# Side-chain changes in a minibinder against a VOC domain-containing protein

The starting design is a helical minibinder of 66 residues that rests its first two helices against strands and loops of its target, a VOC domain-containing protein.

Target sequence: MTPSARLTATVLGTPDPQGLARFYQRLLGWPIRDDDPQWSTLRPEDGGPGLSFQREDDHVPPVWPPEPGTQQMQLHLDLQVDDLDAASAVAEEAGARRVGGHTDADEDVRVFTDPAGHPFCLFVRL

Starting design: MSRAERRRELYREFKRLARQVIREAGGEEAPDLVPGFMYDIAMSPDNRVIEIKIEELKEILKRLRQ

Predicted complex (target, then binder):
């Protein structure tokens, strides 16, 4: 019998939980539920899975694009948007850095790191 | 044909096949696969990455149509 489990959130490590919660709020428009220097949360109103932000004093971000012998990405967020240029501008204004971007695929997908160095993609539905 | 023109042609073909996969898979699973393929293309200047993804989409379509 499968246990009753529900994925409530992905947790991101950061030196600044409150700042990172506000960064993703700019992109997602979700309310912040907990707002604390050690732990902040961003939750969609429809009850789907959210984001949580946990303080990491010794935070070492992944190296992306990958380099041999460095911390691997392991995880990233995929955020579907309606307008890639507009969402990219919001993300960059809020402190994201564009990475990659070598190709014609830039019209449909763009890769960034957030202010704590976590990789994420903005993409449009084909 | 220049390398850049070839790449644009390959990306158009990739998108055409990706849209077919999305339609035939019923929508939900295809979006998760397709963003990963778009990521790989976006991170490589090598046109062979697009060619590989095109072949992978053709295999997926073959399986969906069985």
């Amino acid at each position: 019998m499968t246990p009753s489990a529900r994925l409530t959130a992905t947790v991101l490590g950061t030196p600044d939980p409150q700042g990172l919660a506000r960064f993703y709020q700019r992109l997602l428009g979700w309310p912040i539920r907990d707002d604390d220097p050690q732990w902040s949360t961003l939750r969609p109103e429809d009850g789907g899975p959210g984001l949580s932000f946990q303080r990491e004093d010794d935070h070492v971000p992944p190296v992306w694009p990958p380099e041999p012998g460095t911390q691997q990405m392991q995880l990233h967020l995929d955020l579907q948007v309606d307008d890639l240029d507009a969402a990219s501008a919001v993300a960059e204004e809020a402190g994201a850095r564009r990475v990659g971007g070598h190709t014609d695929a830039d019209e449909d997908v763009r890769v960034f790191t957030d202010p704590a160095g976590h990789p994420f993609c903005l993409f449009v539905r084909l | 044909m220049s390398r850049a023109e070839r790449r644009r042609e390959l990306y158009r073909e990739f998108k055409r096949l990706a849209r077919q996969v999305i339609r035939e898979a019923g929508g939900e699973e295809a979006p998760d696969l397709v963003p990963g393929f778009m990521y790989d293309i976006a991170m490589s200047p090598d046109n062979r990455v697009i060619e590989i993804k095109i072949e992978e989409l053709k295999e997926i379509l073959k399986r969906l149509r069985q």

Every structure and binding outcome described here is computed, not measured.

From the binder's helix 1, Arg7 touches target Thr103, Tyr11 lies along the same loop and hydrogen-bonds to target Asp108, and Lys15 pairs with target Glu107 and Asp108. Binder Lys15, Arg19, Val34 and Met38 gather around the target's last residue, Leu126. Helix 2 also sets Pro35 against target Phe123, Tyr39 against target Trp64, and Met43 against target Val111. Each step makes one change to the baseline, the best design so far.

## 1. Serine in place of Ile41

Serine in place of Ile41, in helix 2, leaves predicted binding about the same. The isoleucine only grazes target Thr103 and Ala105, and the serine is similarly peripheral, brushing target His102, Thr103 and Glu107. Nearby contacts rearrange without net benefit, and the baseline keeps isoleucine.

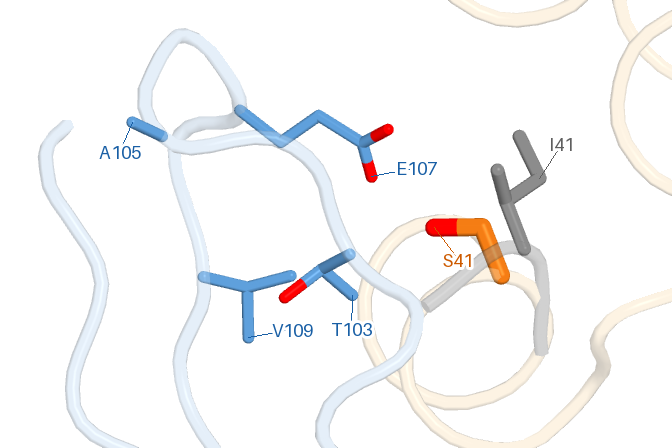
Serine (orange) in place of Ile41 (gray), with target Thr103, Ala105, Glu107 and Val109 in blue. Throughout, dashed lines are the polar contacts of just the one model drawn; the text goes by what most predictions agree on, which may be fewer bonds.

## 2. Valine in place of Ile41

Valine in place of Ile41 is predicted to be harmless, though no improvement. The shorter side chain makes no lasting contact with the target. Since both a polar and a nonpolar replacement are tolerated, this position probably contributes little. The baseline stands.

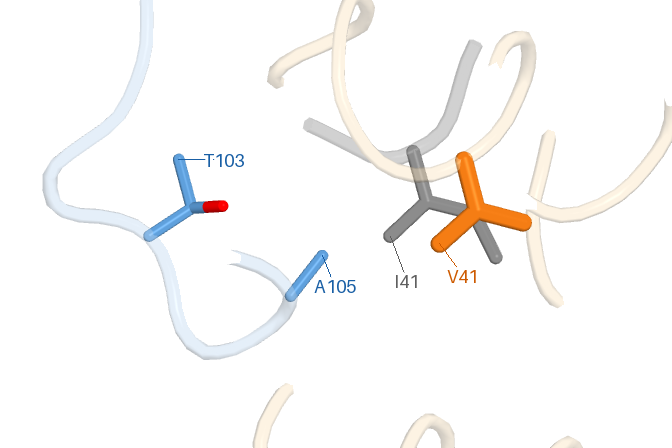
Valine in place of Ile41, with target Thr103 and Ala105.

## 3. Leucine in place of Ile22

With leucine in place of Ile22, in helix 1, the modelled interaction is essentially unchanged. Both isomers just reach target Leu126, so moving the branch point offers the target nothing new. Isoleucine stays.

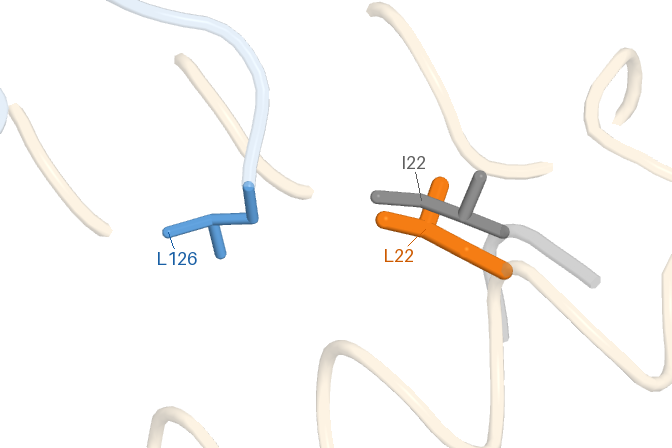
Leucine in place of Ile22, with target Leu126.

## 4. Glutamine in place of Arg19

The design with glutamine in place of Arg19, in helix 1, is predicted to bind more tightly. Arginine lies against target Leu126, whereas the shorter, neutral glutamine only skims it, and binder Ile22 now settles against that leucine.

Further along the helix, binder Arg7 exchanges target Thr103 for a salt bridge with Glu107. Binder Tyr11 leaves target Asp104 and Ala105 and gains a hydrogen bond to the Asp108 backbone. The benefit may come from this resettling more than from any contact of the glutamine itself. This design becomes the baseline.

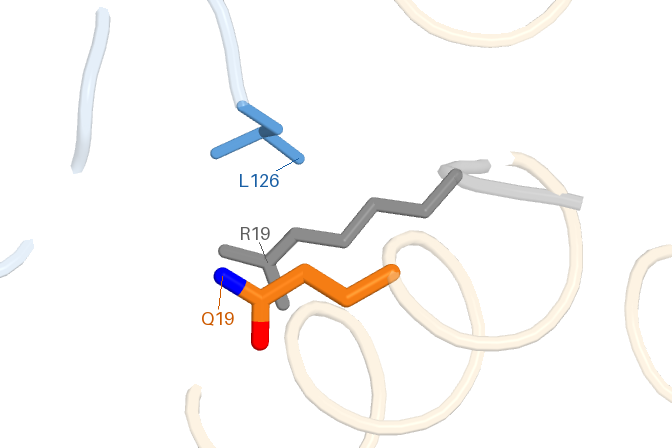
Glutamine in place of Arg19, with target Leu126.

## 5. Arginine in place of Lys62

Arginine in place of Lys62, in helix 3, makes no appreciable difference to predicted binding. Neither side chain engages the target consistently, and the positive charge is conserved. The change is not carried forward.

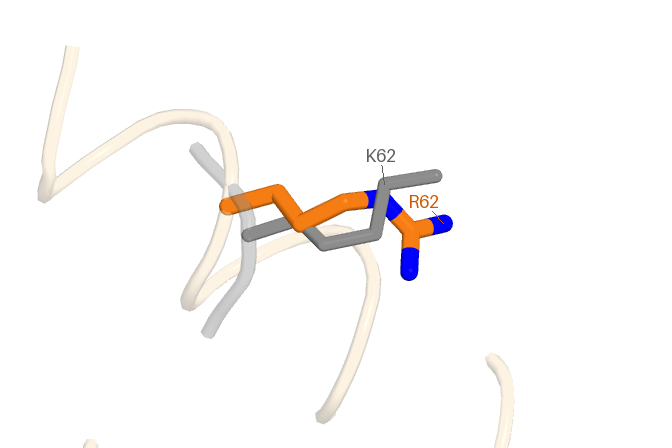
Arginine in place of Lys62, with no target residue near enough to be drawn.

## 6. Tyrosine in place of Arg8

Tyrosine in place of Arg8, in helix 1, is predicted to impair binding. In the baseline, the arginine rests on target Asp104 and forms a salt bridge with it. The tyrosine makes only a hydrogen bond to Asp104 through its own backbone, and binder Tyr11 loses its bond to the backbone of target Asp108. A neutral ring seems a poor substitute for a cation beside this acidic loop, and arginine is retained.

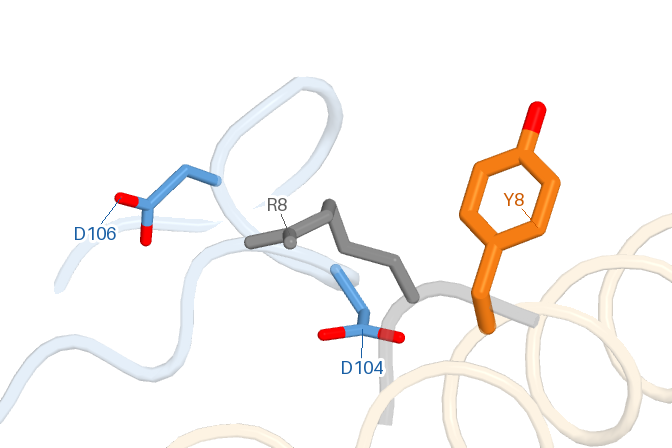
Tyrosine in place of Arg8, with target Asp104 and Asp106.

## 7. Leucine in place of Ala42

With leucine in place of Ala42, in helix 2, the modelled interaction gets weaker. Both residues touch target Val109 and hydrogen-bond to target His102 through their backbone. The larger differences lie in helix 1, where binder Arg8 loses target Asp104 and binder Arg7 moves its salt bridge there from target Glu107. The added bulk may disturb how the target loop meets the binder. Alanine stays.

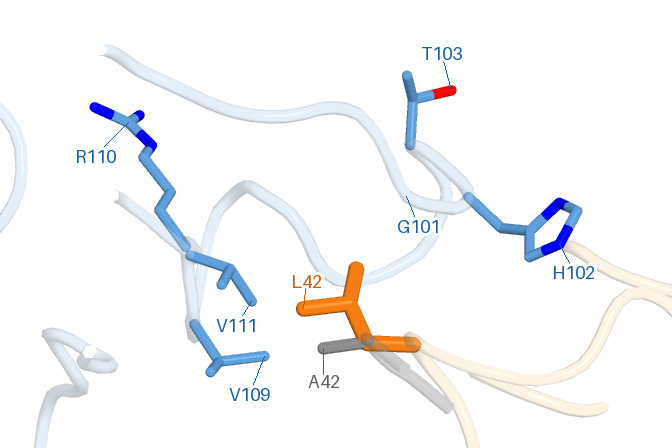
Leucine in place of Ala42, with target residues including His102, Val109 and Val111.

## 8. Threonine in place of Ser44

Threonine in place of Ser44, in the loop after helix 2, is predicted to be harmful. The serine's backbone hydrogen-bonds to target His102, while threonine merely brushes target Thr103. The binder shifts on the target, losing the salt bridges from its Arg7 and Arg8. Threonine's branched side chain may favor a backbone geometry that fits less well here, and the change is dropped.

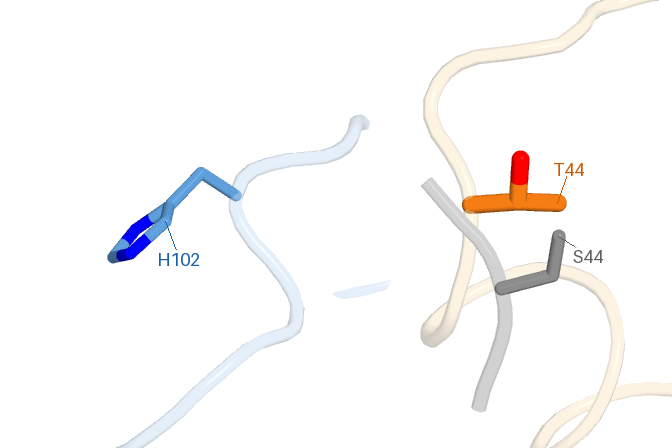
Threonine in place of Ser44, with target His102.

## 9. Valine in place of Tyr11

With valine in place of Tyr11, in helix 1, the design is predicted to bind far worse. Tyrosine lies against target Glu107 and Asp108 and hydrogen-bonds to both the side chain and backbone of Asp108. The valine variant cannot be placed reliably on the target, so its contacts are unknown. Loss of the ring's reach and its hydroxyl is a plausible cause. The baseline keeps tyrosine.

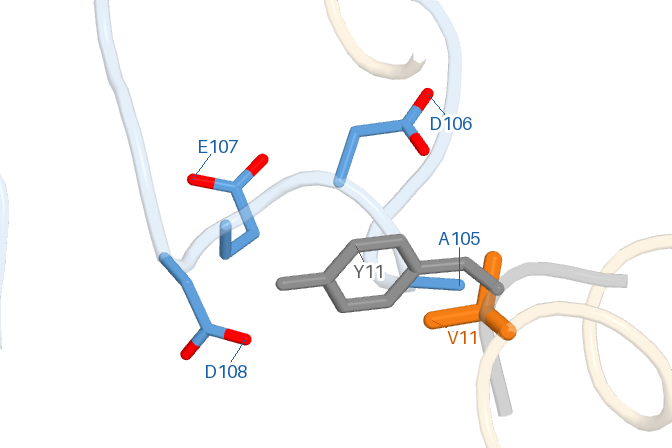
Valine in place of Tyr11, with target Ala105, Asp106, Glu107 and Asp108.

## 10. Lysine in place of Arg8

Lysine in place of Arg8 is predicted to be neutral for binding. Like arginine, it leans on target Asp104 and forms a salt bridge with it. Set beside the tyrosine result, this suggests that a positive charge on a flexible chain matters more than the particular charged group. With no gain, arginine remains.

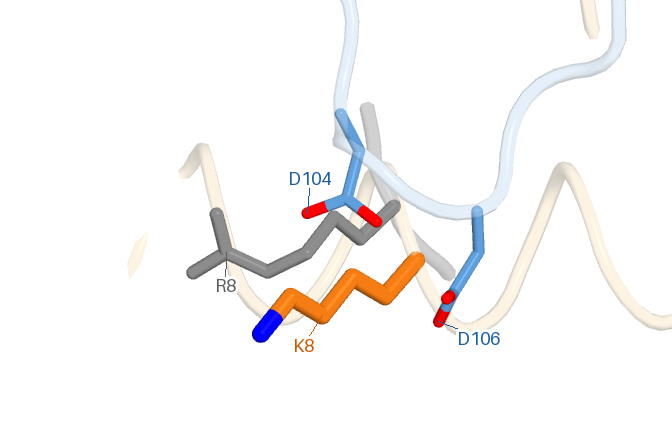
Lysine in place of Arg8, with target Asp104 and Asp106.

## 11. Glutamate in place of Met43

Glutamate in place of Met43, at the end of helix 2, weakens the modelled interaction. Either side chain contacts target Trp64, but with glutamate the salt bridges from binder Arg7 and Arg8 disappear, although binder Lys15 gains one with target Glu107. Carboxylates are costly to remove from water, so methionine probably suits this largely nonpolar patch better. It is kept.

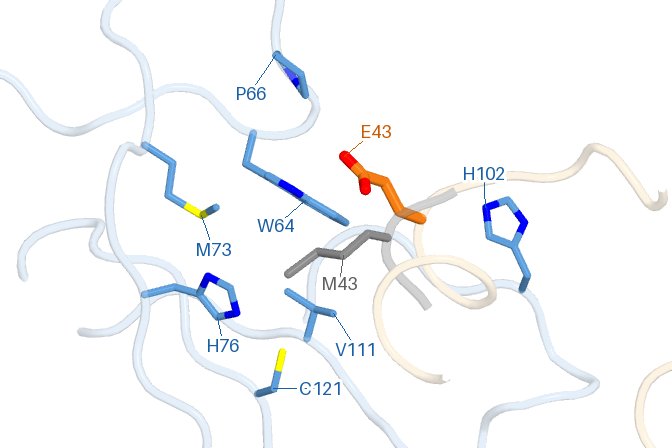
Glutamate in place of Met43, with target residues including Trp64, His76, Val111 and Cys121.

## 12. Isoleucine in place of Tyr11

Isoleucine in place of Tyr11 is predicted to impair binding severely. As with valine, no dependable bound arrangement emerges. A somewhat larger aliphatic group apparently cannot replace an aromatic ring that lies along the loop and can hydrogen-bond to target Asp108. Tyrosine again stays.

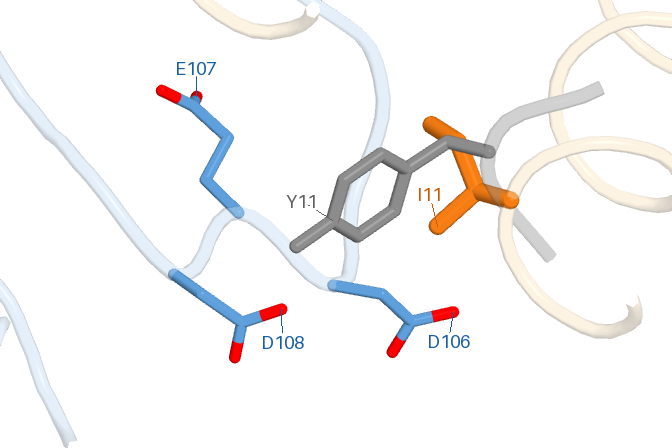
Isoleucine in place of Tyr11, with target Asp106, Glu107 and Asp108.

## 13. Tryptophan in place of Ile22

The design with tryptophan in place of Ile22 is predicted to bind more weakly. In the baseline, isoleucine sits against target Leu126, whereas the indole lies on target Arg125. Binder Gln19 and Pro35 gain contacts with target Leu126 and Phe123, respectively, but binder Arg8 loses its salt bridge. Given the earlier tolerance of leucine, the ring may simply be too large. The change is discarded.

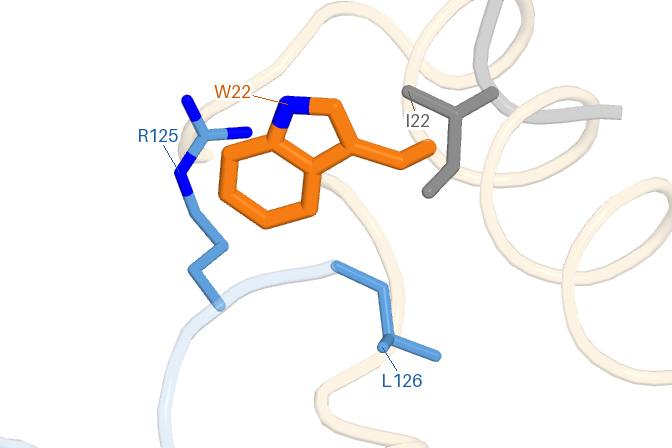
Tryptophan in place of Ile22, with target Arg125 and Leu126.

## 14. Valine in place of Pro35

With valine in place of Pro35, in helix 2, the modelled interaction gets stronger. Proline touches target Phe123 in the starting design but has no persistent contact in the current baseline. Valine restores nonpolar packing against that ring. Binder Glu28 and Asp32 also form salt bridges with target Arg125, and binder Tyr39 gains a hydrogen bond to target His76.

Valine supplies the backbone amide hydrogen that proline lacks, so the gain may reflect a better-seated helix as well as direct packing. This design, which also carries Gln19, becomes the baseline.

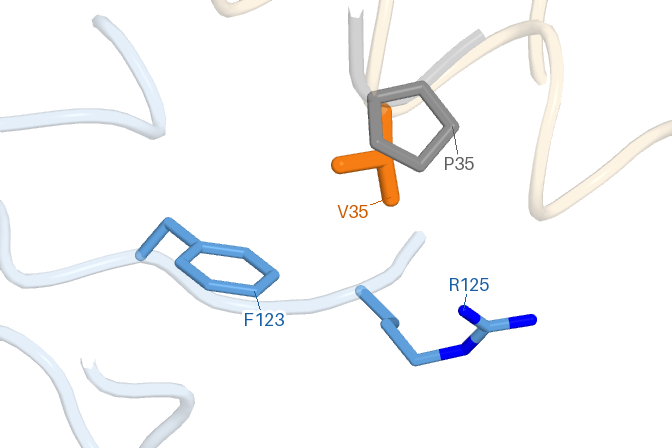
Valine in place of Pro35, with target Phe123 and Arg125.

## 15. Asparagine in place of Arg8

Asparagine in place of Arg8 is predicted to make binding worse. The salt bridge with target Asp104 gives way to a hydrogen bond with the backbone of target Asp106, and binder Arg7 and Tyr11 lose hydrogen bonds to the target backbone. Both neutral replacements fare worse while lysine is tolerated, which supports a role for positive charge. Arginine is retained.

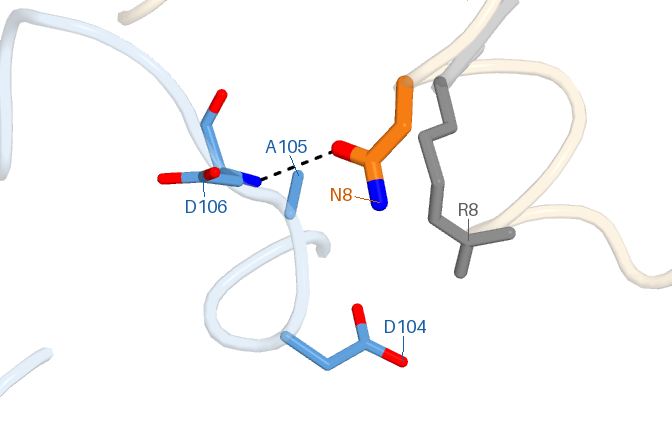
Asparagine in place of Arg8, with target Asp104, Ala105 and Asp106.

## 16. Phenylalanine in place of Ala42

Phenylalanine in place of Ala42 makes the modelled interaction much weaker. The ring reaches target Gly101 and Val111 as well as Val109, but the backbone hydrogen bond to target His102 is lost. Binder Arg7 also lets go of target His102 and Glu107. Together with the leucine result, this suggests a tight space in which extra bulk costs more than its packing returns. Alanine remains.

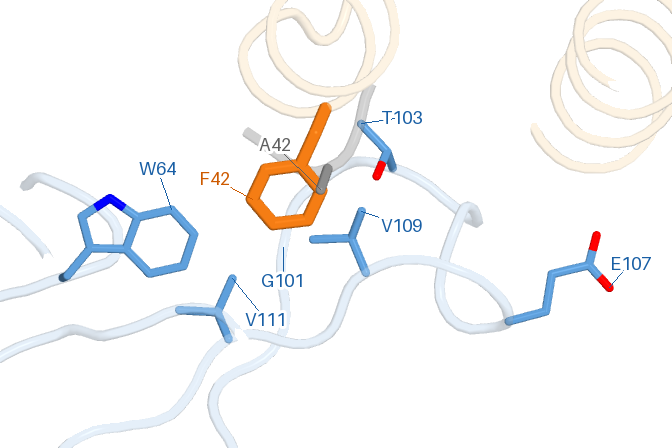
Phenylalanine in place of Ala42, with target residues including Gly101, Val109 and Val111.

## 17. Valine in place of Ala18

With valine in place of Ala18, in helix 1, the design is predicted to bind far more weakly. Alanine scarcely reaches target Leu126. Valine presses against it, but binder Ile22 loses its own contact there, and binder Arg7 parts from target His102. New contacts from binder Glu29 and Ala30 to target Arg125 do not compensate. The valine may crowd the target's terminus, though the contacts do not fully explain so large an effect. The baseline stands.

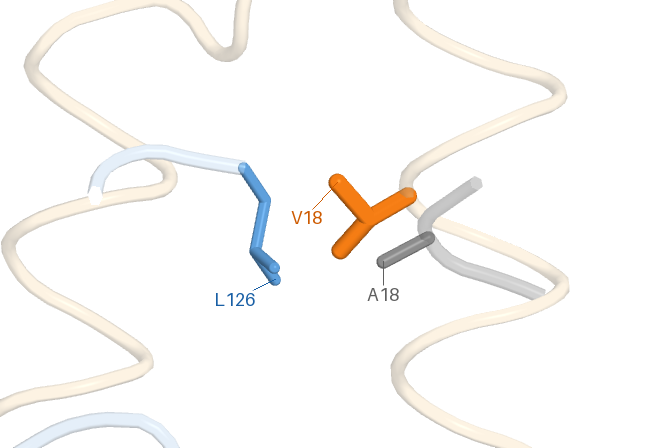
Valine in place of Ala18, with target Leu126.

## The final design and what the target asks of a binder

The best design carries glutamine in place of Arg19 and valine in place of Pro35. It is predicted to bind far better than the starting design, and its interface is modelled with confidence.

Final design: MSRAERRRELYREFKRLAQQVIREAGGEEAPDLVVGFMYDIAMSPDNRVIEIKIEELKEILKRLRQ

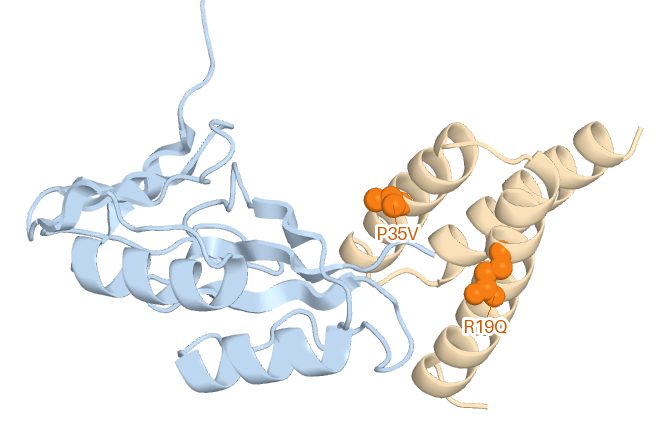
The whole final complex, with the target in pale blue, the binder in pale orange and the side chains that differ from the start as orange spheres.

Along the target's acidic loop, from Asp104 to Asp108, the predictions favor tyrosine at binder position 11 and arginine or lysine at position 8. Binder Arg7, Arg12 and Lys15 add salt bridges to this loop, although no step tests them directly.

Around target Phe123 and Leu126, they favor moderately sized nonpolar side chains, with valine at binder position 35 and isoleucine at 22, and they prefer glutamine to arginine at 19. Binder Val34 and Met38 complete the packing, while Glu28 and Asp32 pair with target Arg125. Near target Trp64, His76 and His102, the favored arrangement has methionine at binder position 43, the untested Tyr39, and alanine at 42 and serine at 44, whose backbones bond to His102.

The predictions argue against branched aliphatic residues at binder position 11, neutral ones at 8, glutamate at 43, threonine at 44 and tryptophan at 22. They also disfavor enlarging Ala18 or Ala42, even when the larger side chain touches more of the target. Binder positions 41 and 62 tolerate the changes tried, with no predicted gain.